Fitting a nanobody to a ketosteroid isomerase-like protein

A surface that mixes oily side chains with acids and bases poses a chemical problem: a binder must cover the nonpolar parts without leaving charged groups stripped of water and unpaired. A 116-residue nanobody faced such a site on a ketosteroid isomerase-like protein from Luteibacter. Nothing was measured at the bench; all structures and effects on binding were computed.

Target sequence: MLIVGTSAVAGECKDAASVVRAMFDAFNRHDAAAMVAAYAPDAELLSPDFCAPRRGHEDVRRTYQALFDDAPDIVDTIDEMVVQGDRVAVLFHSRGTAGGQPFEVPIAAFITVSDGLIVRDRSVFQPSPGACLP

Starting nanobody: EVQLVESGGGQVETGGSLRLSCQASGSTFSDYKMAWFRQRPGKEREFVATILSILGVTTYGSSVKGRFTISRDNAKSTVYLQMNSLKPEDTAVYYCYAKRGSYRSWGQGTQVTVSS

Backbone model:
């Protein structure tokens, strides 16, 4: 069972898995403010979508809000999670609709947690043609 | 707000290929969902392909899936449509489209003509 209670949010002393699960829960509520709260103020987002890392709360908020606006039915489903100390590897699928057509993206993310906050979130997935290389 | 200018249209024979480009000017291109639409003679404008700003998600209209590929280069503020295995039915004005929240912008279009 992957359902995490609503009590564990960024800034609490929690294991890395709990922090990451709370972030995914916020994602599935499409709550960009709650997602920002899971990230450290200088957190890095790395993705094939970006030519350079996105950094900090404004970039995090902007990234996820754009996605929620453009795919209002998007849902992330965690398939596997591996935890070692403050490091979390997650295999998951993002599913939704765009242009009236369903999509499904398998994604691996390597997430580093420090002091109860995500400091680095690196996503790897099959890039679209012409995507940036990290 | 963003201004969109398409290029790369022209005439090509059946079975040929073309690559359309759409140059964006203005702020924050990387935040926009980008898409291509087309208007065939005597028809309403129809969806061709879209690429989201995040995850690189692409989807395609059923008549072009497998033949057309949408892509983007955020560093150049450009979106592309690679059109392969072209058919006379692909003859249309192709429009670039950008969306961010409730904001929407259209290009002026570029003509693609596929001859027998």
């Amino acid at each position: 069972m992957l359902i995490v209670g609503t009590s564990a949010v960024a800034g609490e002393c929690k294991d890395a898995a709990s922090v990451v699960r709370a972030m995914f829960d916020a994602f599935n509520r499409h709550d960009a403010a709650a997602m920002v709260a899971a990230y450290a103020p200088d957190a890095e987002l790395l993705s094939p979508d970006f030519c350079a890392p996105r950094r900090g709360h404004e970039d995090v908020r902007r990234t996820y809000q754009a996605l929620f606006d453009d795919a209002p039915d998007i849902v992330d489903t965690i398939d596997e999670m591996v935890v070692q100390g403050d490091r979390v590897a997650v295999l998951f699928h993002s599913r939704g609709t765009a242009g009236g057509q369903p999509f499904e993206v398998p994604i691996a993310a390597f997430i580093t947690v420090s002091d109860g906050l995500i400091v680095r979130d690196r996503s790897v997935f099959q890039p679209s043609p012409g995507a940036c290389l990290p | 707000e963003v201004q969109l200018v398409e290029s790369g249209g022209g005439q090509v024979e059946t079975g040929g290929s073309l690559r359309l480009s759409c140059q964006a000017s203005g702020s924050t291109f990387s935040d926009y969902k980008m898409a291509w639409f087309r208007q065939r003679p005597g028809k309403e404008r129809e969806f061709v392909a879209t690429i989201l700003s995040i995850l690189g998600v692409t989807t395609y209209g059923s008549s072009v899936k497998g033949r057309f590929t949408i892509s983007r280069d955020n560093a150049k503020s450009t979106v592309y449509l690679q059109m392969n295995s072209l058919k006379p039915e692909d003859t249309a004005v192709y429009y670039c489209y950008a969306k961010r929240g409730s904001y929407r912008s259209w290009g002026q279009g570029t003509q693609v003509t596929v001859s027998s």

Numbering runs sequentially along each chain, not by an antibody scheme. In each round, a script mutated the best nanobody so far, called the reference.

Round 1 changed Ser53 to Ala and Ile54 to Leu, both in the CDR2 loop. Ser53 had grazed target Asp49, Ala66 and Asp70, while Ile54 had rested against target Phe50, Thr63 and Leu67. Modelled in complex, the variant seemed a stronger binder and became the reference. Leu54 kept those partners and added target Asp49, while Ala53 stayed peripheral. Leucine's shape may have fitted better, though neither mutation was tested alone.

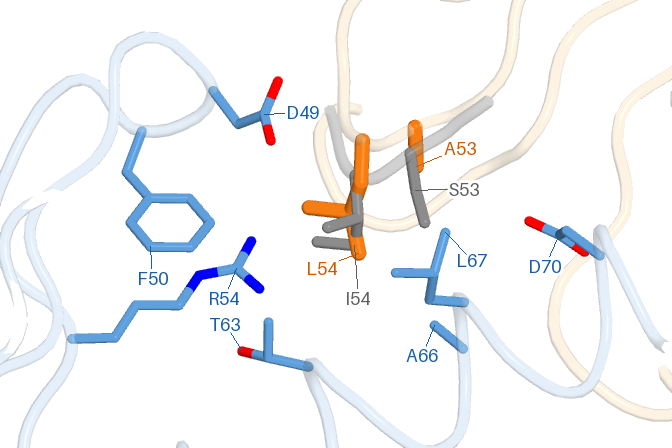
Ser53 to Ala and Ile54 to Leu near target Asp49, Phe50, Thr63 and Leu67, with old side chains gray, new ones orange and target residues blue. The close-ups each come from a single predicted structure, whose polar contacts are dashed; the text counts only contacts that most of the models share.

Round 2 changed Leu54 to Asn and Leu55 to Gln. Leu54 had held the contacts just described; Leu55 had touched target Leu67 and Phe125 and made a backbone hydrogen bond to target Asp49. The variant was predicted to bind far less tightly than the reference and was dropped. It could not be placed reliably on the target. Two polar amides probably made poor substitutes for buried hydrocarbon.

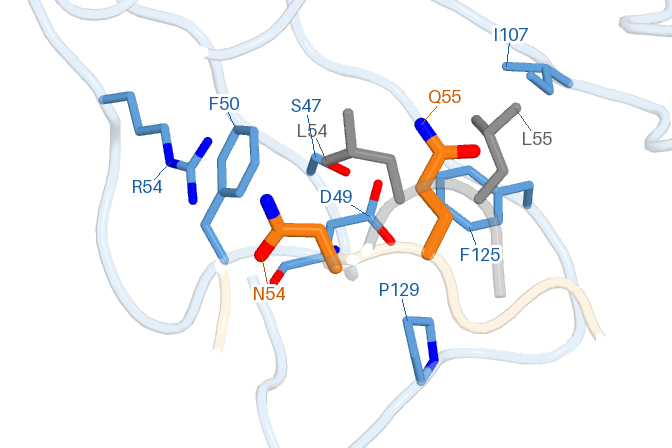
Leu54 to Asn and Leu55 to Gln, overlaid on the reference pose near target Asp49, Phe50 and Phe125.

Round 3 changed Ser30 to Asp and Gly101 to Leu. The old residues had only brushed target Arg54 and Asp69, respectively. The pair yielded a predicted binder roughly equivalent to the reference, which stayed. Asp30 met target Phe50 and hydrogen-bonded to the backbone of target Cys51, while Leu101 reached target Gln65 and Asp69. Binder Lys99 gained a salt bridge to target Asp69, but binder Arg100 approached target Arg62, so repulsion may have offset the gains.

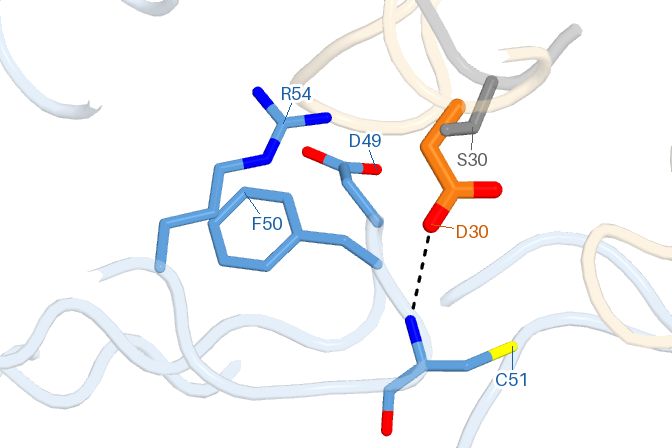
Ser30 to Asp beside target Phe50, Cys51 and Arg54.

Round 4 changed Asp31 to Asn and Lys33 to Pro. Asp31 had formed salt bridges with target Arg54 and Arg62, and Lys33 had leaned on target Asp70. With this pair, predicted binding got much worse, and the reference stood. No dependable complex emerged. Proline may have distorted CDR1, and the lost charge may have contributed.

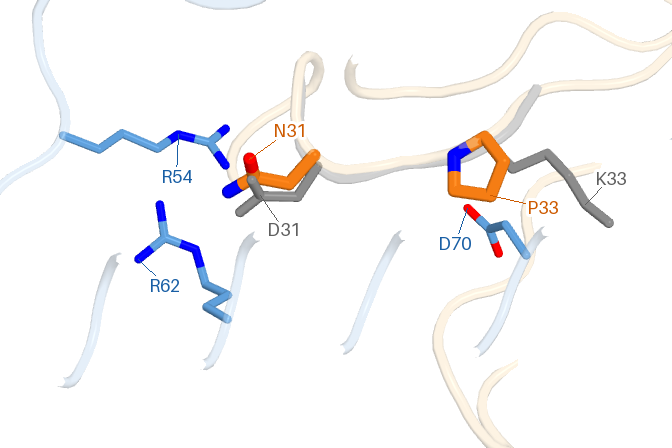
Asp31 to Asn and Lys33 to Pro, overlaid on the reference pose near target Arg54, Arg62 and Asp70.

Round 5 changed Lys33 to Arg and Leu54 to Asp. Lys33 had touched target Asp70, and Leu54 target Asp49, Phe50, Thr63 and Leu67. The calculation suggested poorer binding, so neither was kept. Arg33 added a hydrogen bond to the backbone of target Asp70, but Asp54 retained only target Phe50. Binder Leu52 and Leu55 lost target Ala98 and Phe125, respectively. A short acid was plausibly unwelcome near the negative target Asp49.

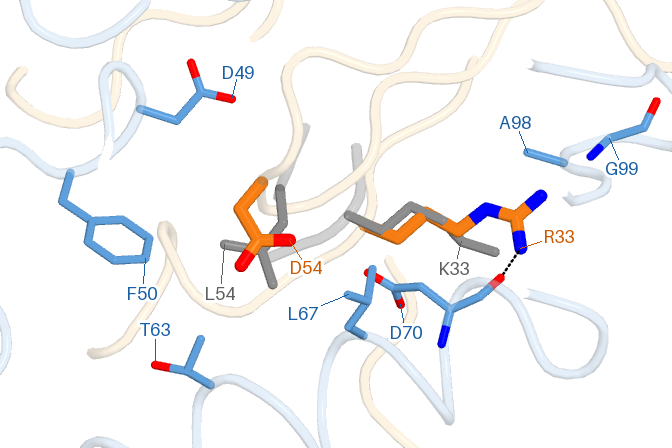
Lys33 to Arg and Leu54 to Asp among target Asp49, Phe50, Leu67 and Asp70.

Round 6 changed Lys33 to Ser and Thr58 to Ile. Lys33 had lain against target Asp70, while Thr58 had lacked a steady partner. Judged against the reference, the pair conferred improved predicted binding, and both were carried forward. Ser33 hydrogen-bonded to target Asp70, binder Ile58 and Ile51 met target Ser128, and binder Lys99 bonded to the backbone of target Asp69. The compact hydroxyl donor, the added packing or both could have helped.

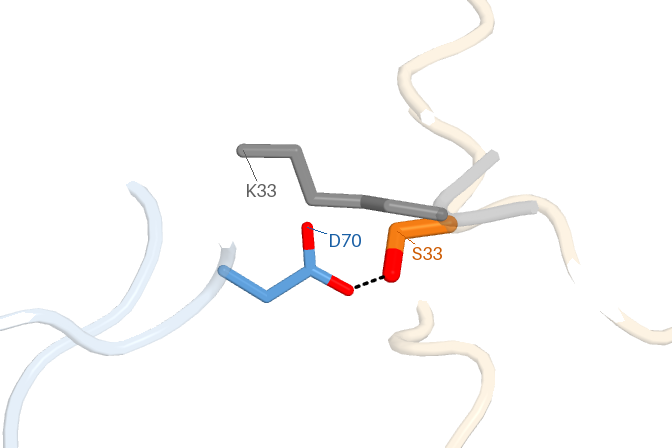
Lys33 to Ser beside target Asp70.

Round 7 changed Gly56 to Leu and Gly101 to Lys. Gly56 had skimmed target Asp49 and the stretch from Phe125 to Ser128, and Gly101 target Asp69. The modelled variant seemed a much weaker binder and was set aside. Leu56 pressed on target Asp49, Phe125 and Pro127, with a backbone bond to that aspartate, but binder Ile51 lost target Ser128. Lys101 remained marginal. Bulk in place of Gly56 may have shifted CDR2.

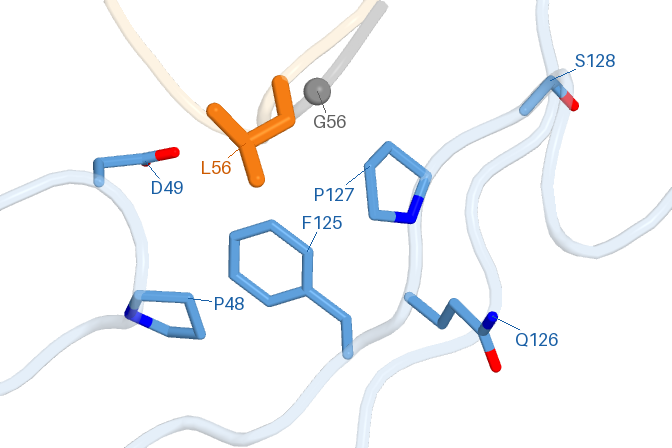
Gly56 to Leu near target Asp49, Phe125, Pro127 and Ser128.

Round 8 changed Lys99 to Pro and Gly101 to Leu in CDR3. Lys99 had hydrogen-bonded to the backbone of target Asp69, a residue Gly101 scarcely reached. The variant was expected to bind less tightly and was discarded. Neither new residue held a steady contact, although binder Arg72 and Arg100 found target Gly130 and Asp70, respectively. Since Leu101 had been tolerated in round 3, proline, unable to donate a hydrogen bond, was the likelier cause.

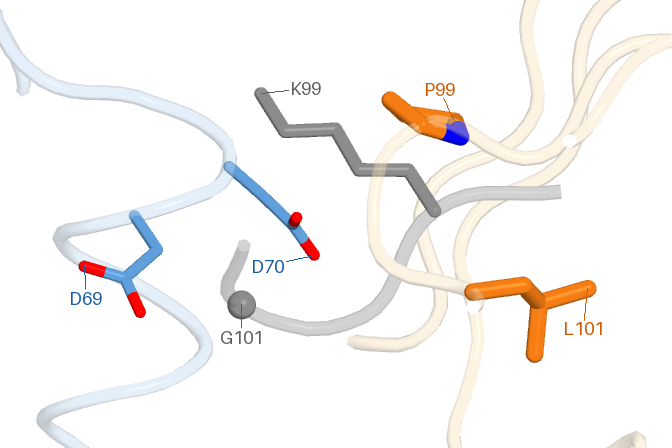
Lys99 to Pro and Gly101 to Leu near target Asp69 and Asp70.

Round 9 changed Gly56 to Met and Gly101 to Ser. These glycines had made only glancing contacts, the first around target Asp49 and Phe125, the second with target Asp69. The mutations yielded a looser predicted binder and were not kept. Met56 lay against target Pro48 and Phe125, while Ser101 added little. Binder Ile51 again lost target Ser128, and binder Lys99 lost its hydrogen bond. The repeated loss suggested limited room at binder position 56.

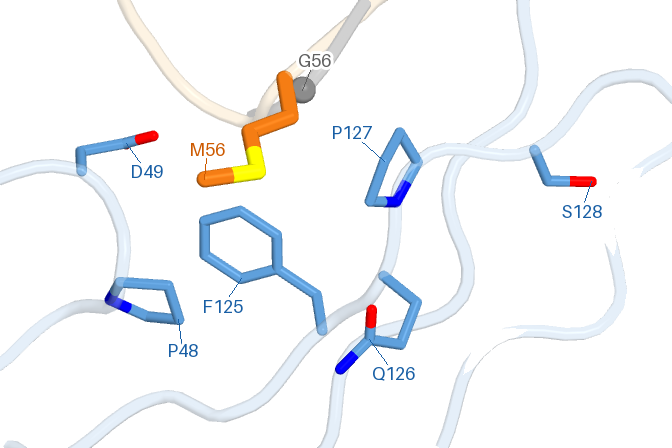
Gly56 to Met near target Pro48, Phe125 and Ser128.

Round 10 changed Asp31 to Glu and Leu54 to Arg. Asp31 had paired with target Arg54, and Leu54 had touched target Asp49, Thr63 and Leu67. Here computed binding got better, and the variant became the reference. Glu31 had no steady partner, but binder Arg54 lay against target Phe50 and formed a salt bridge with target Asp49. That bridge plausibly outweighed repulsion from the target's own Arg54 nearby, consistent with the result for an acid in round 5, though neither mutation was isolated.

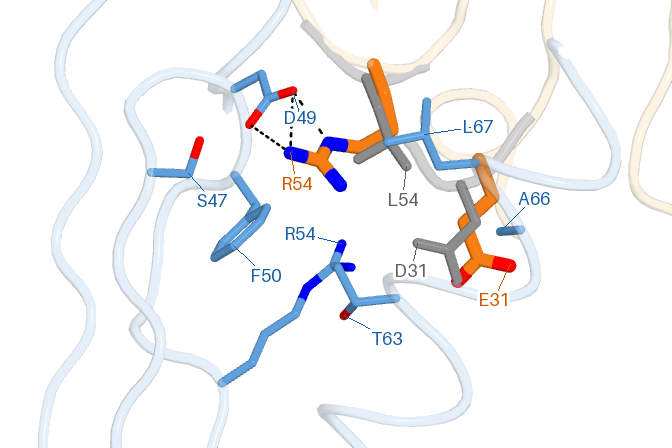
Asp31 to Glu and Leu54 to Arg near target Asp49, Phe50 and Arg54.

Round 11 changed binder Arg54 to Ile and Leu55 to Phe. The arginine had engaged target Asp49 and Phe50, and the leucine's side chain target Leu67 and Phe125. Modelling suggested far poorer binding, so the reference held. Ile54 touched only target Leu67, while Phe55 kept the backbone bond and met target Ser94, Ile107 and Phe125. Despite new salt bridges elsewhere, binder Phe47, Thr50 and Ile51 lost contacts. Both the missing bridge to target Asp49 and the larger ring may have hurt.

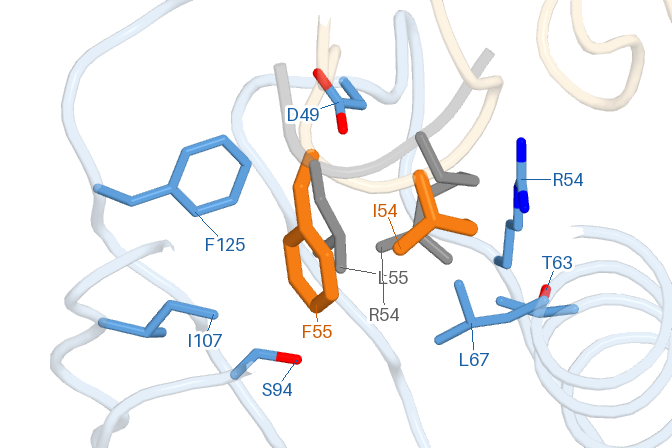
Arg54 to Ile and Leu55 to Phe among target Asp49, Leu67, Ile107 and Phe125.

Round 12 changed Leu52 to Phe and Leu55 to Ile. Leu52 had covered target Ala98, and Leu55 target Leu67 and Phe125. Relative to the reference, the pair conferred greatly diminished predicted binding and was rejected. No trustworthy pose was found, so contacts could not explain the result. Both replacements were hydrophobic, which hinted that shape mattered.

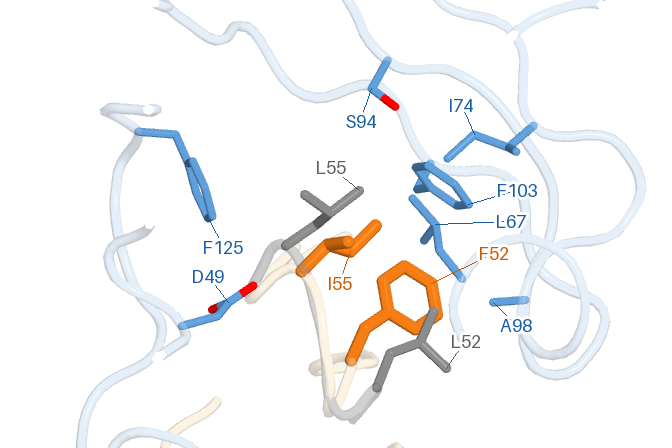
Leu52 to Phe and Leu55 to Ile near target Leu67, Ala98, Phe103 and Phe125.

Round 13 changed binder Arg54 to Phe and Thr59 to Ser. The arginine had bridged to target Asp49, while Thr59 had touched target Gln101 and bonded to the backbone of target Ala98. In the model the variant seemed a far weaker binder, and it was dropped. Ser59 preserved the hydrogen bond, but Phe54 sat against target Leu67, Asp70 and Ala71, and binder Leu55 traded target Leu67 for Val105. Losing the salt bridge was a likely cost.

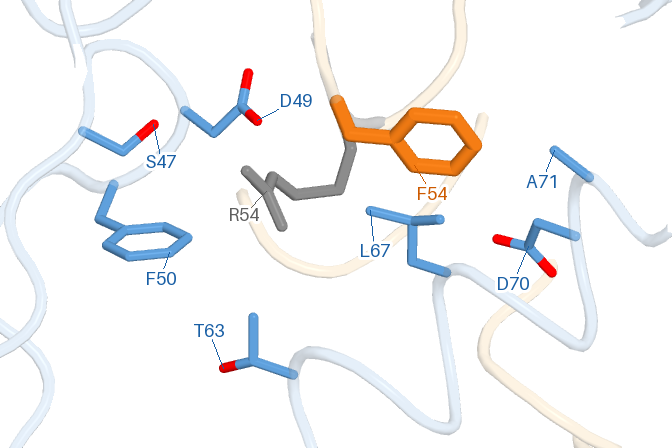
Arg54 to Phe among target Asp49, Leu67, Asp70 and Ala71.

Round 14 changed Ser33 to Leu and Leu55 to Phe. Ser33 had hydrogen-bonded to target Asp70, and Leu55 had nestled against target Leu67 and Phe125. The variant was predicted to bind much less tightly, leaving the reference in place. Leu33 touched the acid without bonding to it, and Phe55 added target Ser94, Val105 and Ile107. Binder Phe47, Thr50 and Ile51 lost contacts as in round 11, suggesting that the ring gained local packing at the expense of the wider fit.

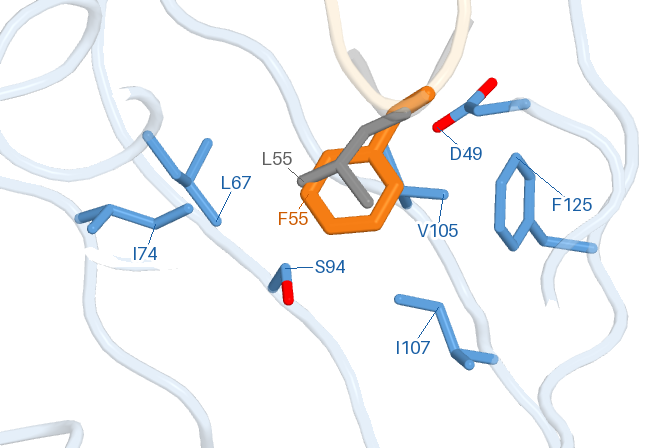
Leu55 to Phe among target Leu67, Ser94, Val105, Ile107 and Phe125.

Round 15 changed Thr59 to Ile and Gly101 to Tyr. Thr59 had bonded to the backbone of target Ala98, and Gly101 had grazed target Asp69. The pair yielded a far looser predicted binder and was not adopted. Ile59 touched target Ala98 and Gln101 without that bond, and binder Thr50 lost target Ala98. Tyr101 met target Ala66 and bonded to the backbone of target Arg62. These and other gains perhaps could not repay the missing threonine hydroxyl.

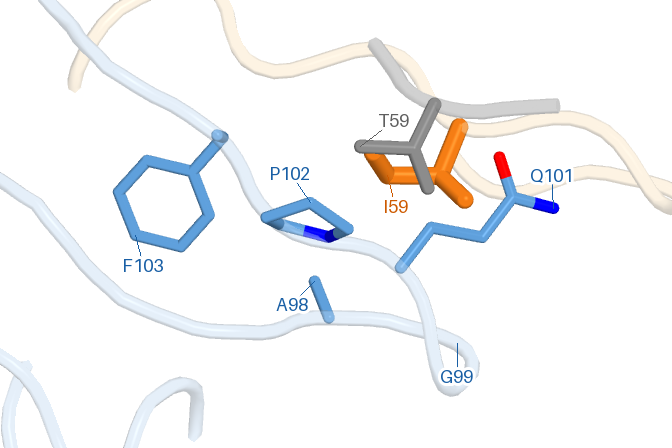
Thr59 to Ile near target Ala98, Gln101 and Phe103.

The best design was therefore that of round 10, predicted to bind far better than the start. Its net mutations were Asp31 to Glu, Lys33 to Ser, Ser53 to Ala, Ile54 to Arg and Thr58 to Ile, and its interface was modelled with confidence.

Final nanobody: EVQLVESGGGQVETGGSLRLSCQASGSTFSEYSMAWFRQRPGKEREFVATILARLGVITYGSSVKGRFTISRDNAKSTVYLQMNSLKPEDTAVYYCYAKRGSYRSWGQGTQVTVSS

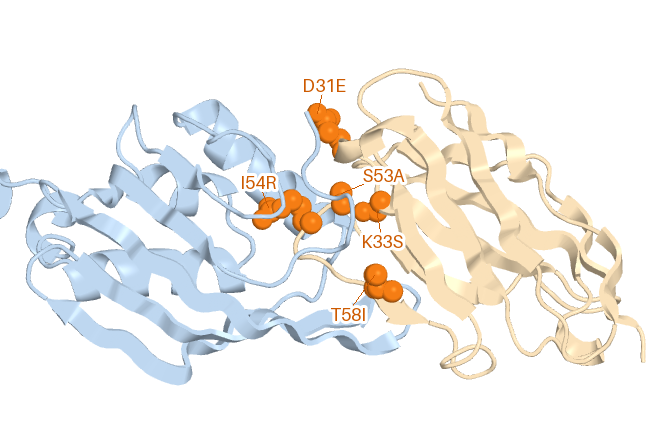
The final complex, with the target pale blue, the binder pale orange and side chains that differ from the start as orange spheres.

Mutations always came in pairs, so preferences at single positions remained inferences. The predictions favored an interface carried by the binder's CDR2: a long positive side chain at 54 for target Asp49, leucine at 55 for target Leu67 and Phe125, glycine at 56, and threonine at 59 to bond with the backbone of target Ala98. Binder Phe47, Thr50, Leu52 and Val57 covered the target segment from Ala98 to Phe103, binder Ile51 met target Ser128, and a small hydrogen-bond donor at binder position 33 suited target Asp70. The predictions disfavored binders with an acid at 54, a polar, aromatic or beta-branched residue at 55, bulk at 56, or proline at 33 or 99, and they rarely rewarded new contacts that loosened the surrounding packing.